Side-chain swaps in a minibinder against an RNA methyltransferase

A surface that mixes arginines with exposed hydrocarbon asks a binder to cover greasy patches without stranding the charges beside them. This site, on an RNA methyltransferase from a Deltaproteobacteria bacterium, posed that problem for a 68-residue helical minibinder. Every structure and outcome here was predicted by computer, and none was measured.

Target sequence: MKFFVALVHYPVYNRTGEVVATAITNLDVHDLARATLTYGGEAVFMVTPLERQRWLLERIIEHWQVGHGAQTHPNRKEALSRVLAVESLEEARSMVEELCGRPPLCIGTTARNRPRAVGYQELRQKMGSGGVYLILFGTGWGLTDETLDSCDLVLEPISGVGKYNHLSVRSAAAVILDRLFGRG

Starting binder: MDILEKMIEKLRKEPEEFKEFIKEKLGVLDYEFLTSPDITDEVLREMLKSYAFQFGEDAKEEFEEFLK

Predicted complex (target, then binder):
């Protein structure tokens, strides 16, 4: 079994339900890269159509891979070796197919309830049989309905003890990856 | 001179004041990235543009206040 993570910056919802692009942040890049590496993921795609945002991400990666950061923070260098800039989810899917010889099964994540969402136990059992997976996380107020409809599966929302379900994407990714791939 | 160029000029003239602004507003990871000796003015400009893209008018007001 192999898995990849995509952090989608466009298309995503803002607070008022409009479709927007969001900014790539150092915090998201480092946290998702570390979480993905920790659970044995192959790569993290930072998805945005914005050329200057991808350029900036490449400068961040370069700094930690070969620049001053590589000399002072070897653990960050290792994590960021797994980060890739792409302009679309289609490019991410194509790269996975090239790397793995088959297209991934795409798994959407969302804080919203959706019909036919798969549970964690069912998804873990499916992944235990092998395969290649691409797990999508949305920045802002989440993946659009159109993006979720294009996924092969949509994972049920994270639930706690009450109604509150507004984790940051970094926290949501860590929880989801641990529930799917952690030993607990 | 536009506000981004004034911010870059401030870095060159008063680097410690600028570094504290970055640490306070963007955070420690951005501070460590932007204060490294291999960071160019172009990268700094794009980081400031990205921050303004993220926070809009609030970012512009913060830059203007810092430049006073």
């Amino acid at each position: 079994m192999k898995f990849f993570v995509a952090l989608v910056h466009y298309p995503v919802y803002n607070r008022t339900g409009e479709v927007v692009a969001t900014a790539i942040t150092n915090l998201d890049v480092h946290d998702l890269a570390r979480a993905t590496l920790t659970y044995g993921g192959e790569a993290v795609f930072m998805v945005t159509p914005l050329e200057r945002q991808r350029w900036l991400l490449e400068r961040i990666i370069e700094h930690w891979q070969v620049g001053h950061g590589a000399q002072t923070h070897p653990n960050r260098k290792e994590a960021l070796s797994r980060v890739l800039a792409v302009e679309s989810l289609e490019e991410a899917r194509s790269m996975v197919e090239e790397l793995c010889g088959r297209p991934p099964l795409c798994i959407g994540t969302t804080a919203r309830n959706r019909p036919r969402a798969v549970g964690y136990q069912e998804l873990r059992q499916k992944m235990g049989s092998g395969g290649v997976y691409l797990i999508l996380f949305g920045t802002g107020w989440g993946l659009t309905d159109e993006t979720l409809d294009s996924c092969d599966l949509v994972l049920e929302p994270i639930s706690g003890v009450g109604k509150y379900n507004h984790l940051s994407v970094r926290s949501a990714a860590a929880v989801i990856l641990d529930r799917l791939f952690g030993r607990g | 001179m536009d506000i981004l160029e004034k911010m870059i000029e401030k870095l060159r003239k008063e680097p410690e004041e600028f570094k504290e602004f970055i640490k306070e507003k963007l955070g420690v990871l951005d501070y460590e990235f932007l204060t490294s000796p291999d960071i160019t003015d172009e990268v700094l400009r794009e980081m400031l543009k990205s921050y303004a893209f993220q926070f809009g008018e609030d970012a512009k007001e913060e830059f203007e206040e810092f430049l006073k």

The binder's third and fourth helices, and the loop between them, faced the target. Each variant was made from the parent sequence, meaning the best design up to that point, and compared with it.

The first variant, p.Glu42Val, replaced a fourth-helix glutamate that formed a salt bridge with target Arg52 and lay against target Trp55. It was predicted to bind worse. Valine still touched the tryptophan but could not pair with the arginine, which probably explained the decline. The bridge from binder Glu32 to target Arg76 also disappeared.

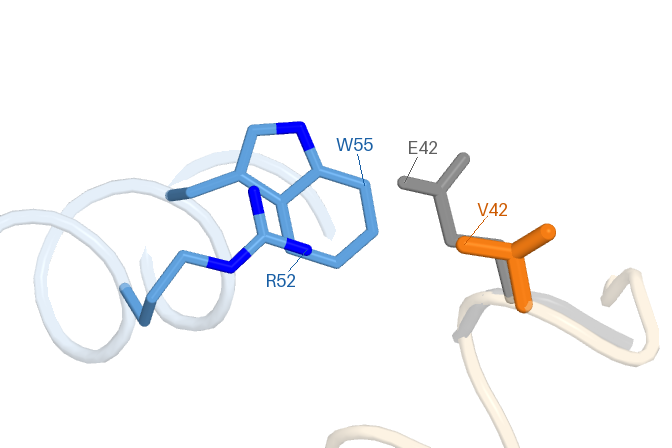
The p.Glu42Val swap near target Arg52 and Trp55, with the old side chain gray, the new one orange and target residues blue. Each close-up shows one of several predicted models, with close polar atoms joined by dashes; the discussion ignores those that don't recur across predictions.

Next came p.Glu32Arg, p.Glu42Asp and p.Glu46Asp. Glu32 had paired with target Arg76, while Glu42 and Glu46 had both met target Arg52 and Trp55. Predicted affinity was far lower, and the binder could not be placed reliably. Arginine may have repelled Arg76, and the shorter aspartates may have fallen short of Arg52.

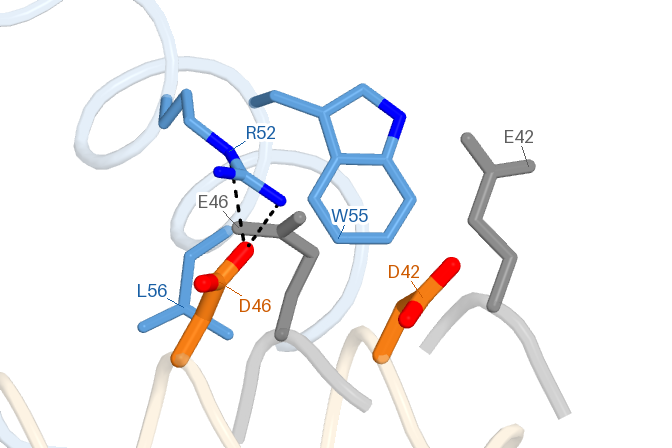
The p.Glu46Asp and p.Glu42Asp swaps with target Arg52, Trp55 and Leu56.

The swap p.Phe33Trp enlarged a third-helix ring that rested on target Arg59, Ile60 and His63. Predicted binding was about the same. Tryptophan also reached target Leu56, but binder Asp38 lost its hydrogen bonds to target His63 and the His68 backbone, so gains and losses may have cancelled.

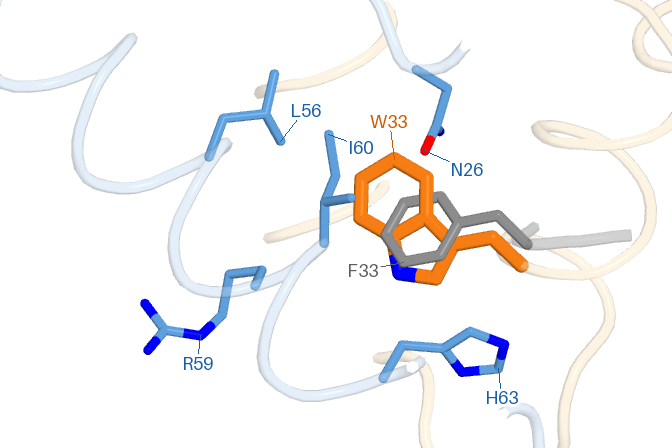
The p.Phe33Trp swap with target Asn26, Leu56, Arg59, Ile60 and His63.

In the connecting loop, p.Pro37Tyr replaced a proline lying against target His68. This variant was expected to be a much weaker binder. Tyrosine touched the same histidine, so the contacts offered no explanation; proline's rigid backbone may have helped shape the loop.

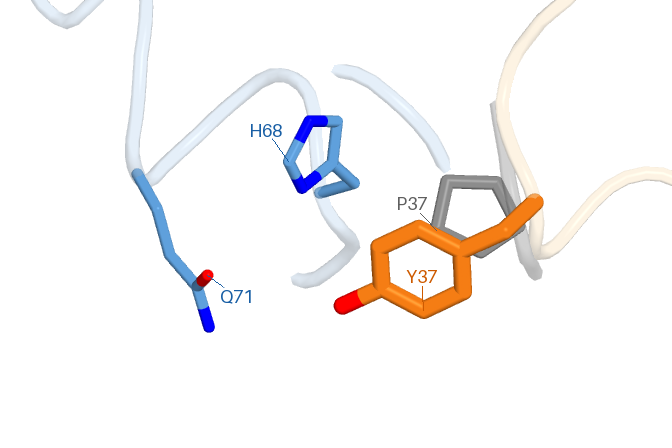
The p.Pro37Tyr swap with target His68 and Gln71.

The pair p.Glu32Gln and p.Ile39Met altered the partner of target Arg76 and a loop residue that grazed target His63. Predicted affinity hardly moved. Gln32 only brushed target Trp64, and Met39 made no lasting contact, suggesting that this salt bridge was dispensable.

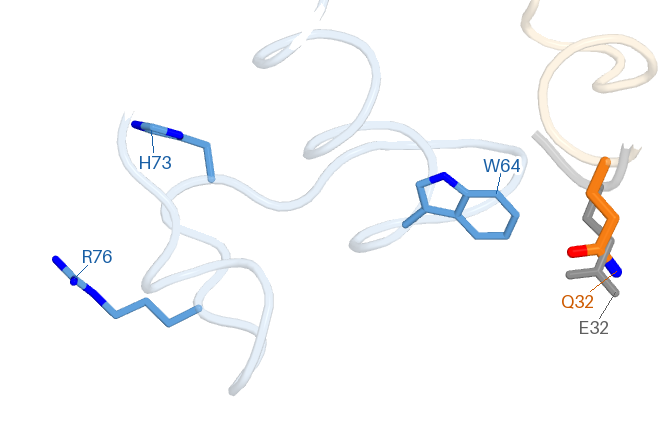
The p.Glu32Gln swap with target Trp64, His73 and Arg76.

In the fifth helix, p.Phe63Leu changed a residue with no stable target contact. The variant was predicted to bind better and became the parent sequence. Leu63 also stayed off the target, so any effect was presumably indirect, perhaps through the binder's own packing. Binder Asp30, Phe53 and Gln54 gained contact with target Asn26, Gln53 and Ala23, respectively, while Glu32 lost its bridge and Phe33 left target Arg59.

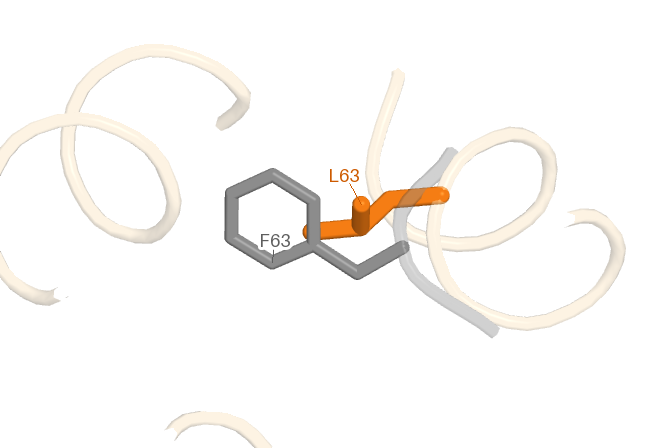
The p.Phe63Leu swap, with the old binder laid onto the new pose and no target residue close enough to draw.

Then p.Glu32Ala was combined with p.Val43Leu. Glu32 now lay against target His73, and Val43 against target Trp55 and Arg59. The result was predicted to bind more weakly. Ala32 lost touch with the target, Leu43 kept valine's partners, and binder Met47 came away from target Leu56. Leucine may have disturbed that neighbor, though the alanine could also have contributed.

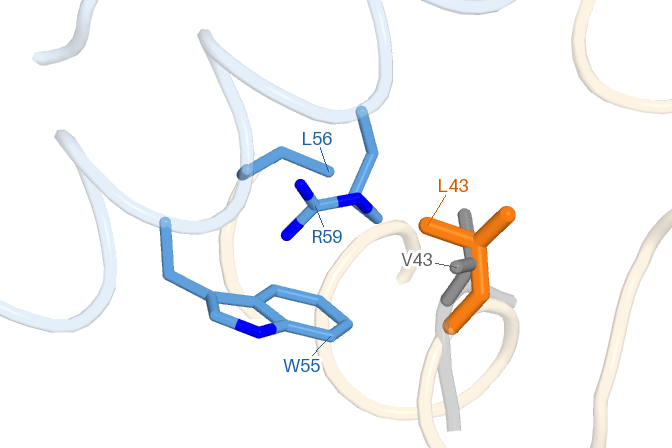
The p.Val43Leu swap with target Trp55, Leu56 and Arg59.

The swaps p.Val43Ile and p.Met47Leu changed the fourth-helix residues covering target Trp55, Arg59 and Leu56. Predicted affinity was higher, and both joined Leu63 in the parent sequence. Their partners were unchanged, while binder Asp38 gained contact with target Gly67. Isoleucine keeps valine's branching and adds a carbon, and leucine is less flexible than methionine, so a snugger fit was plausible, though neither swap was tested alone.

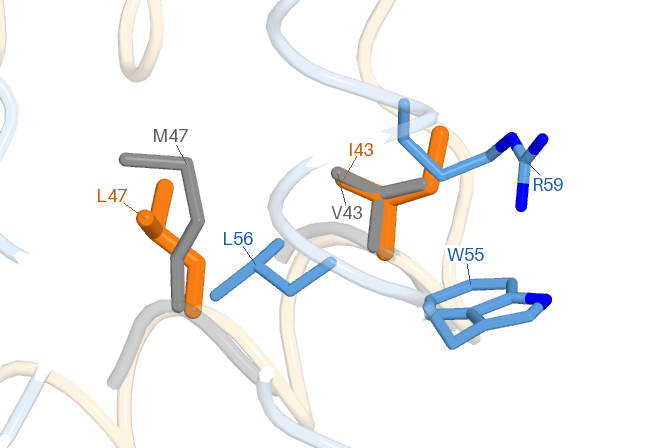
The p.Val43Ile and p.Met47Leu swaps with target Trp55, Leu56 and Arg59.

Another variant carried p.Leu29Val, p.Leu47Pro and p.Phe53Tyr. Leu29 had touched target Asn26, His30, Trp64 and Arg76; Leu47 had covered target Leu56; and Phe53 had sat against target Ala21, Thr22, Ala23, Leu50 and Gln53. It was predicted to bind far worse, with no trustworthy pose. A proline disrupting the fourth helix was the likeliest cause, but was not isolated.

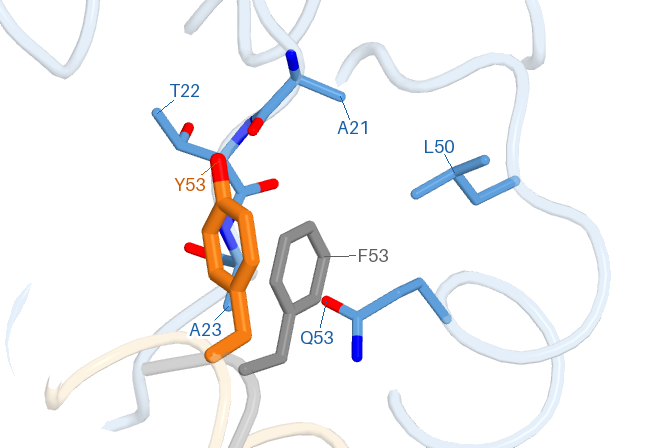
The p.Phe53Tyr swap, laid onto the earlier pose, with target Ala21, Thr22, Ala23, Leu50 and Gln53.

The set p.Phe33Asn, p.Ile43Asp and p.Asp58Gln replaced the ring on target Ile60 and His63, the cover over target Trp55 and Arg59, and a loop residue paired with target Arg15. Predicted affinity was much lower, and the binder's position was uncertain. Small polar groups at 33 and 43 probably left the hydrophobic patch poorly covered.

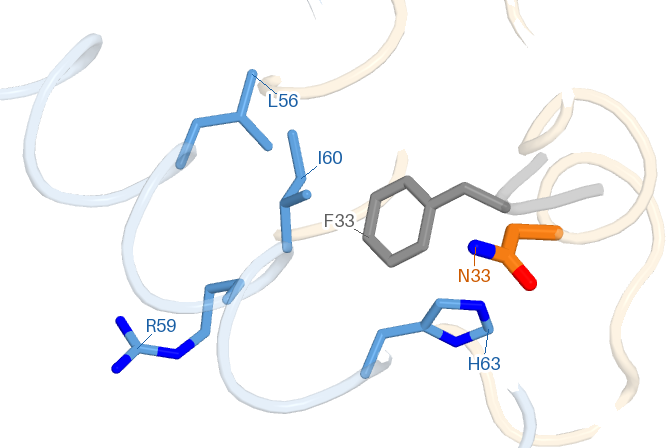
The p.Phe33Asn swap, laid onto the earlier pose, with target Leu56, Arg59, Ile60 and His63.

With p.Lys19Tyr and p.Leu29Glu, a second-helix residue away from the target changed alongside the leucine touching target Asn26, His30, Trp64 and Arg76. Predicted binding was essentially unchanged. Tyr19 stayed clear, Glu29 kept Asn26 and His30, and binder Glu32 regained its bridge to Arg76. This partly polar edge apparently tolerated an acid.

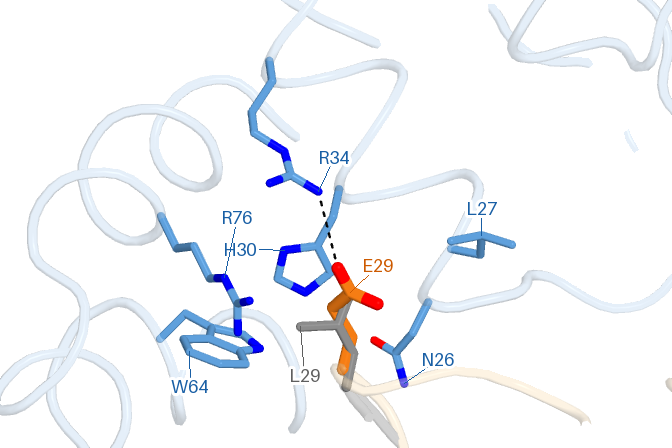
The p.Leu29Glu swap with target Asn26, Leu27, His30, Arg34, Trp64 and Arg76.

Next were p.Asp38Ala, p.Glu42Asp and p.Glu46Arg. Asp38 had hydrogen-bonded to target His63 and the His68 backbone, and both glutamates had paired with target Arg52. A far weaker binder was expected, and no dependable pose emerged. Alanine's side chain cannot form those bonds, and Arg46 would have set like charges together, so several losses may have compounded.

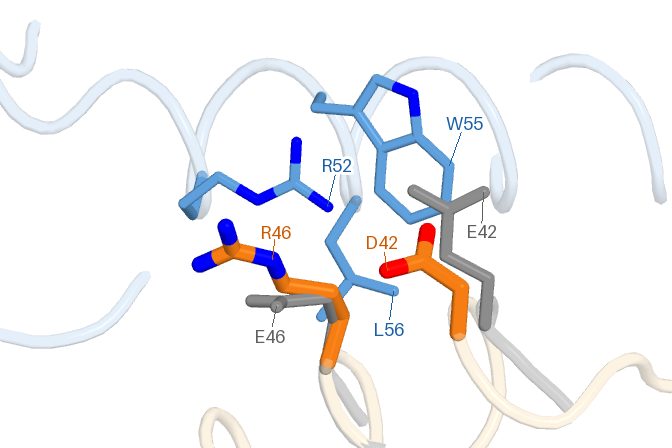
The p.Glu46Arg and p.Glu42Asp swaps, laid onto the earlier pose, with target Arg52, Trp55 and Leu56.

The swaps p.Ile43Thr, p.Glu46Phe and p.Leu47Ile altered the fourth-helix face that met target Arg52, Trp55, Leu56 and Arg59. This variant was predicted to bind much more weakly and could not be docked with confidence. Phenylalanine removed a partner for Arg52 and threonine offered less hydrocarbon, either of which may have mattered.

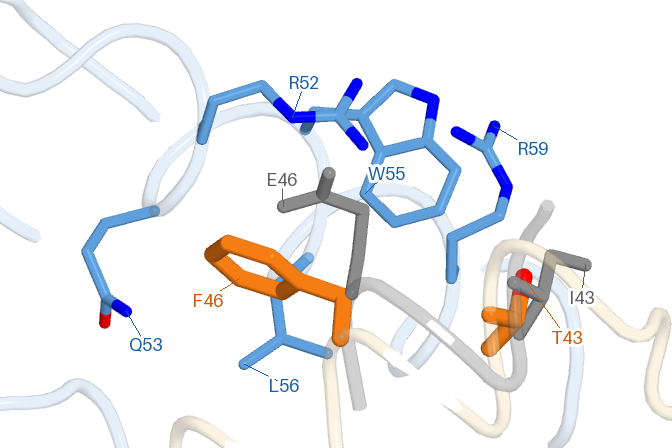
The p.Glu46Phe and p.Ile43Thr swaps with target Arg52, Gln53, Trp55, Leu56 and Arg59.

Then came p.Glu32Ser and p.Phe53Val. Glu32 had been hydrogen-bonded to target His73, and Phe53 had lain against the target's Ala21 to Ala23 loop, Leu50 and Gln53. Predicted affinity fell sharply, leaving the pose unresolved. Valine was probably too small to replace the ring, although serine's share was unknown.

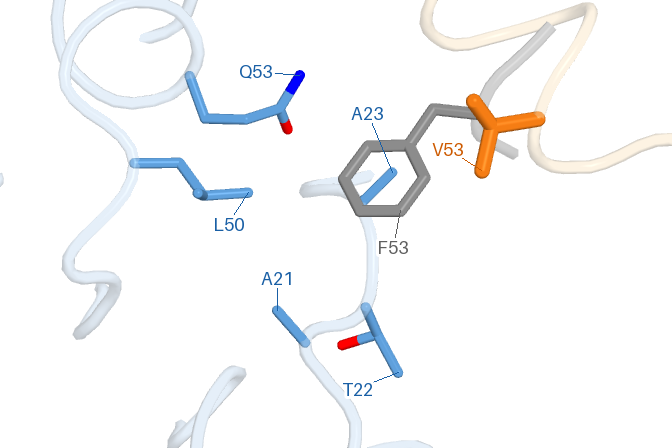
The p.Phe53Val swap with target Ala21, Thr22, Ala23, Leu50 and Gln53.

The swap p.Leu29Glu returned, now with p.Gly56Lys and p.Ala59Gly. Of the old residues, only Leu29 had consistently touched the target, at Asn26, His30, Trp64 and Arg76. The variant was predicted to bind more tightly, and all three swaps entered the parent sequence. Glu29 touched His30 and joined binder Glu32 in bridging to Arg76, while binder Asp58 lost its bridge to target Arg15. Lys56 and Gly59 stayed off the target. Since Glu29 had brought no gain alongside Tyr19, these two may have helped by reshaping the end of the fourth helix.

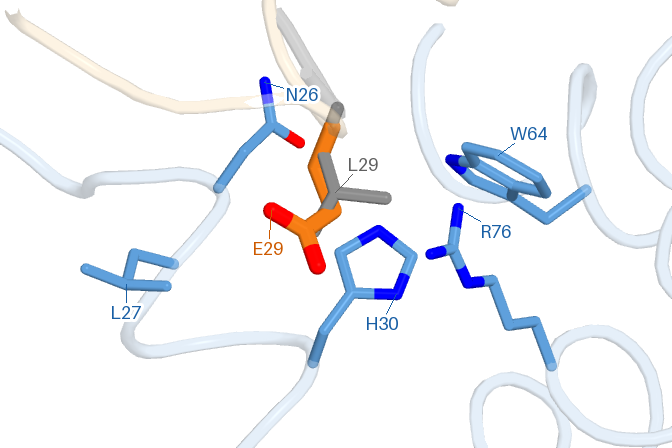
The p.Leu29Glu swap with target Asn26, Leu27, His30, Trp64 and Arg76.

The pair p.Leu26Gly and p.Glu29Met replaced a second-helix leucine that grazed target Leu27 and the glutamate meeting target His30 and Arg76. It was predicted to bind far worse. The binder shifted: Gly26 made no contact, Met29 only skimmed Leu27, and binder Asp30 took over Arg76 from Glu32. Glycine may have loosened the fold just as methionine removed a salt bridge.

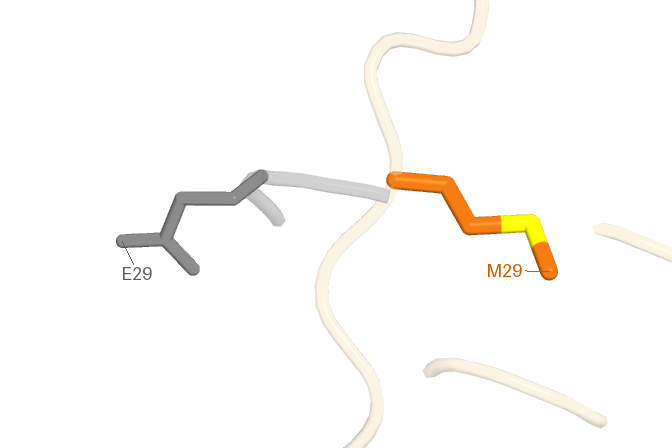
The p.Glu29Met swap, with the old binder laid onto the new pose and no target residue close enough to draw.

The swaps p.Pro37Asp, p.Ile43Glu and p.Glu46Met changed the residues meeting target His68, Trp55 and Arg59, and Arg52 and Trp55, respectively. Predicted affinity was far lower, with no credible placement. A looser loop, a charge on the hydrophobic patch and a missing salt bridge could each have contributed.

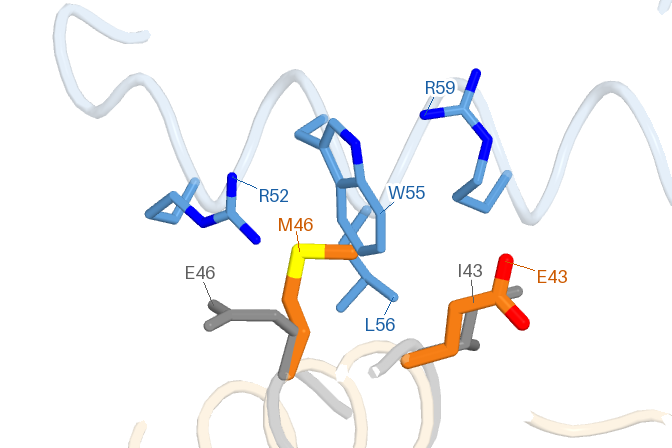
The p.Glu46Met and p.Ile43Glu swaps, laid onto the earlier pose, with target Arg52, Trp55, Leu56 and Arg59.

The best design therefore carried p.Leu29Glu, p.Val43Ile, p.Met47Leu, p.Gly56Lys, p.Ala59Gly and p.Phe63Leu. It was predicted to bind far better than the starting binder, with a confidently modelled interface.

Final binder: MDILEKMIEKLRKEPEEFKEFIKEKLGVEDYEFLTSPDITDEILRELLKSYAFQFKEDGKEELEEFLK

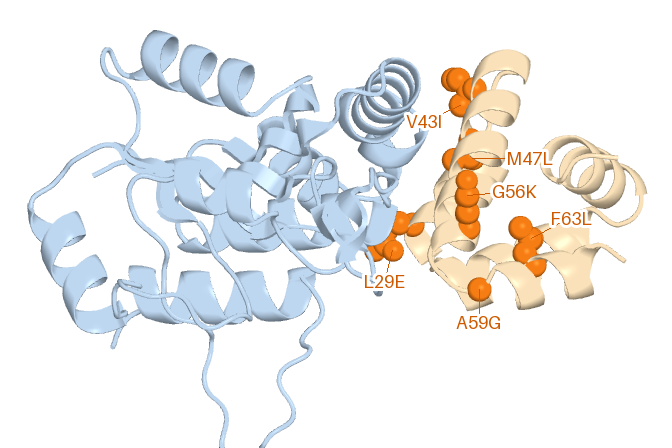
The whole final complex, with the target pale blue, the binder pale orange and side chains that differ from the start as orange spheres.

For this target, the predictions favored a hydrophobic center: an aromatic ring at binder position 33 over target Ile60 and His63, Ile43 on target Trp55 and Arg59, and Leu47 on target Leu56, with Phe53 farther along against the target's Ala21 to Ala23 loop. Around it, they favored Glu42 and Glu46 for target Arg52, and Pro37 and Asp38 beside target His68. Glu29 and Glu32 suited target Arg76, though that edge was more forgiving. Away from the interface, Leu63 was favored.

The predictions argued against removing Glu42 or Pro37. On evidence from combined swaps only, they also disfavored shortened acids facing Arg52, positive charges facing the target's arginines, polar residues at binder positions 33 and 43, a small side chain at 53, glycine at 26 and proline within the fourth helix.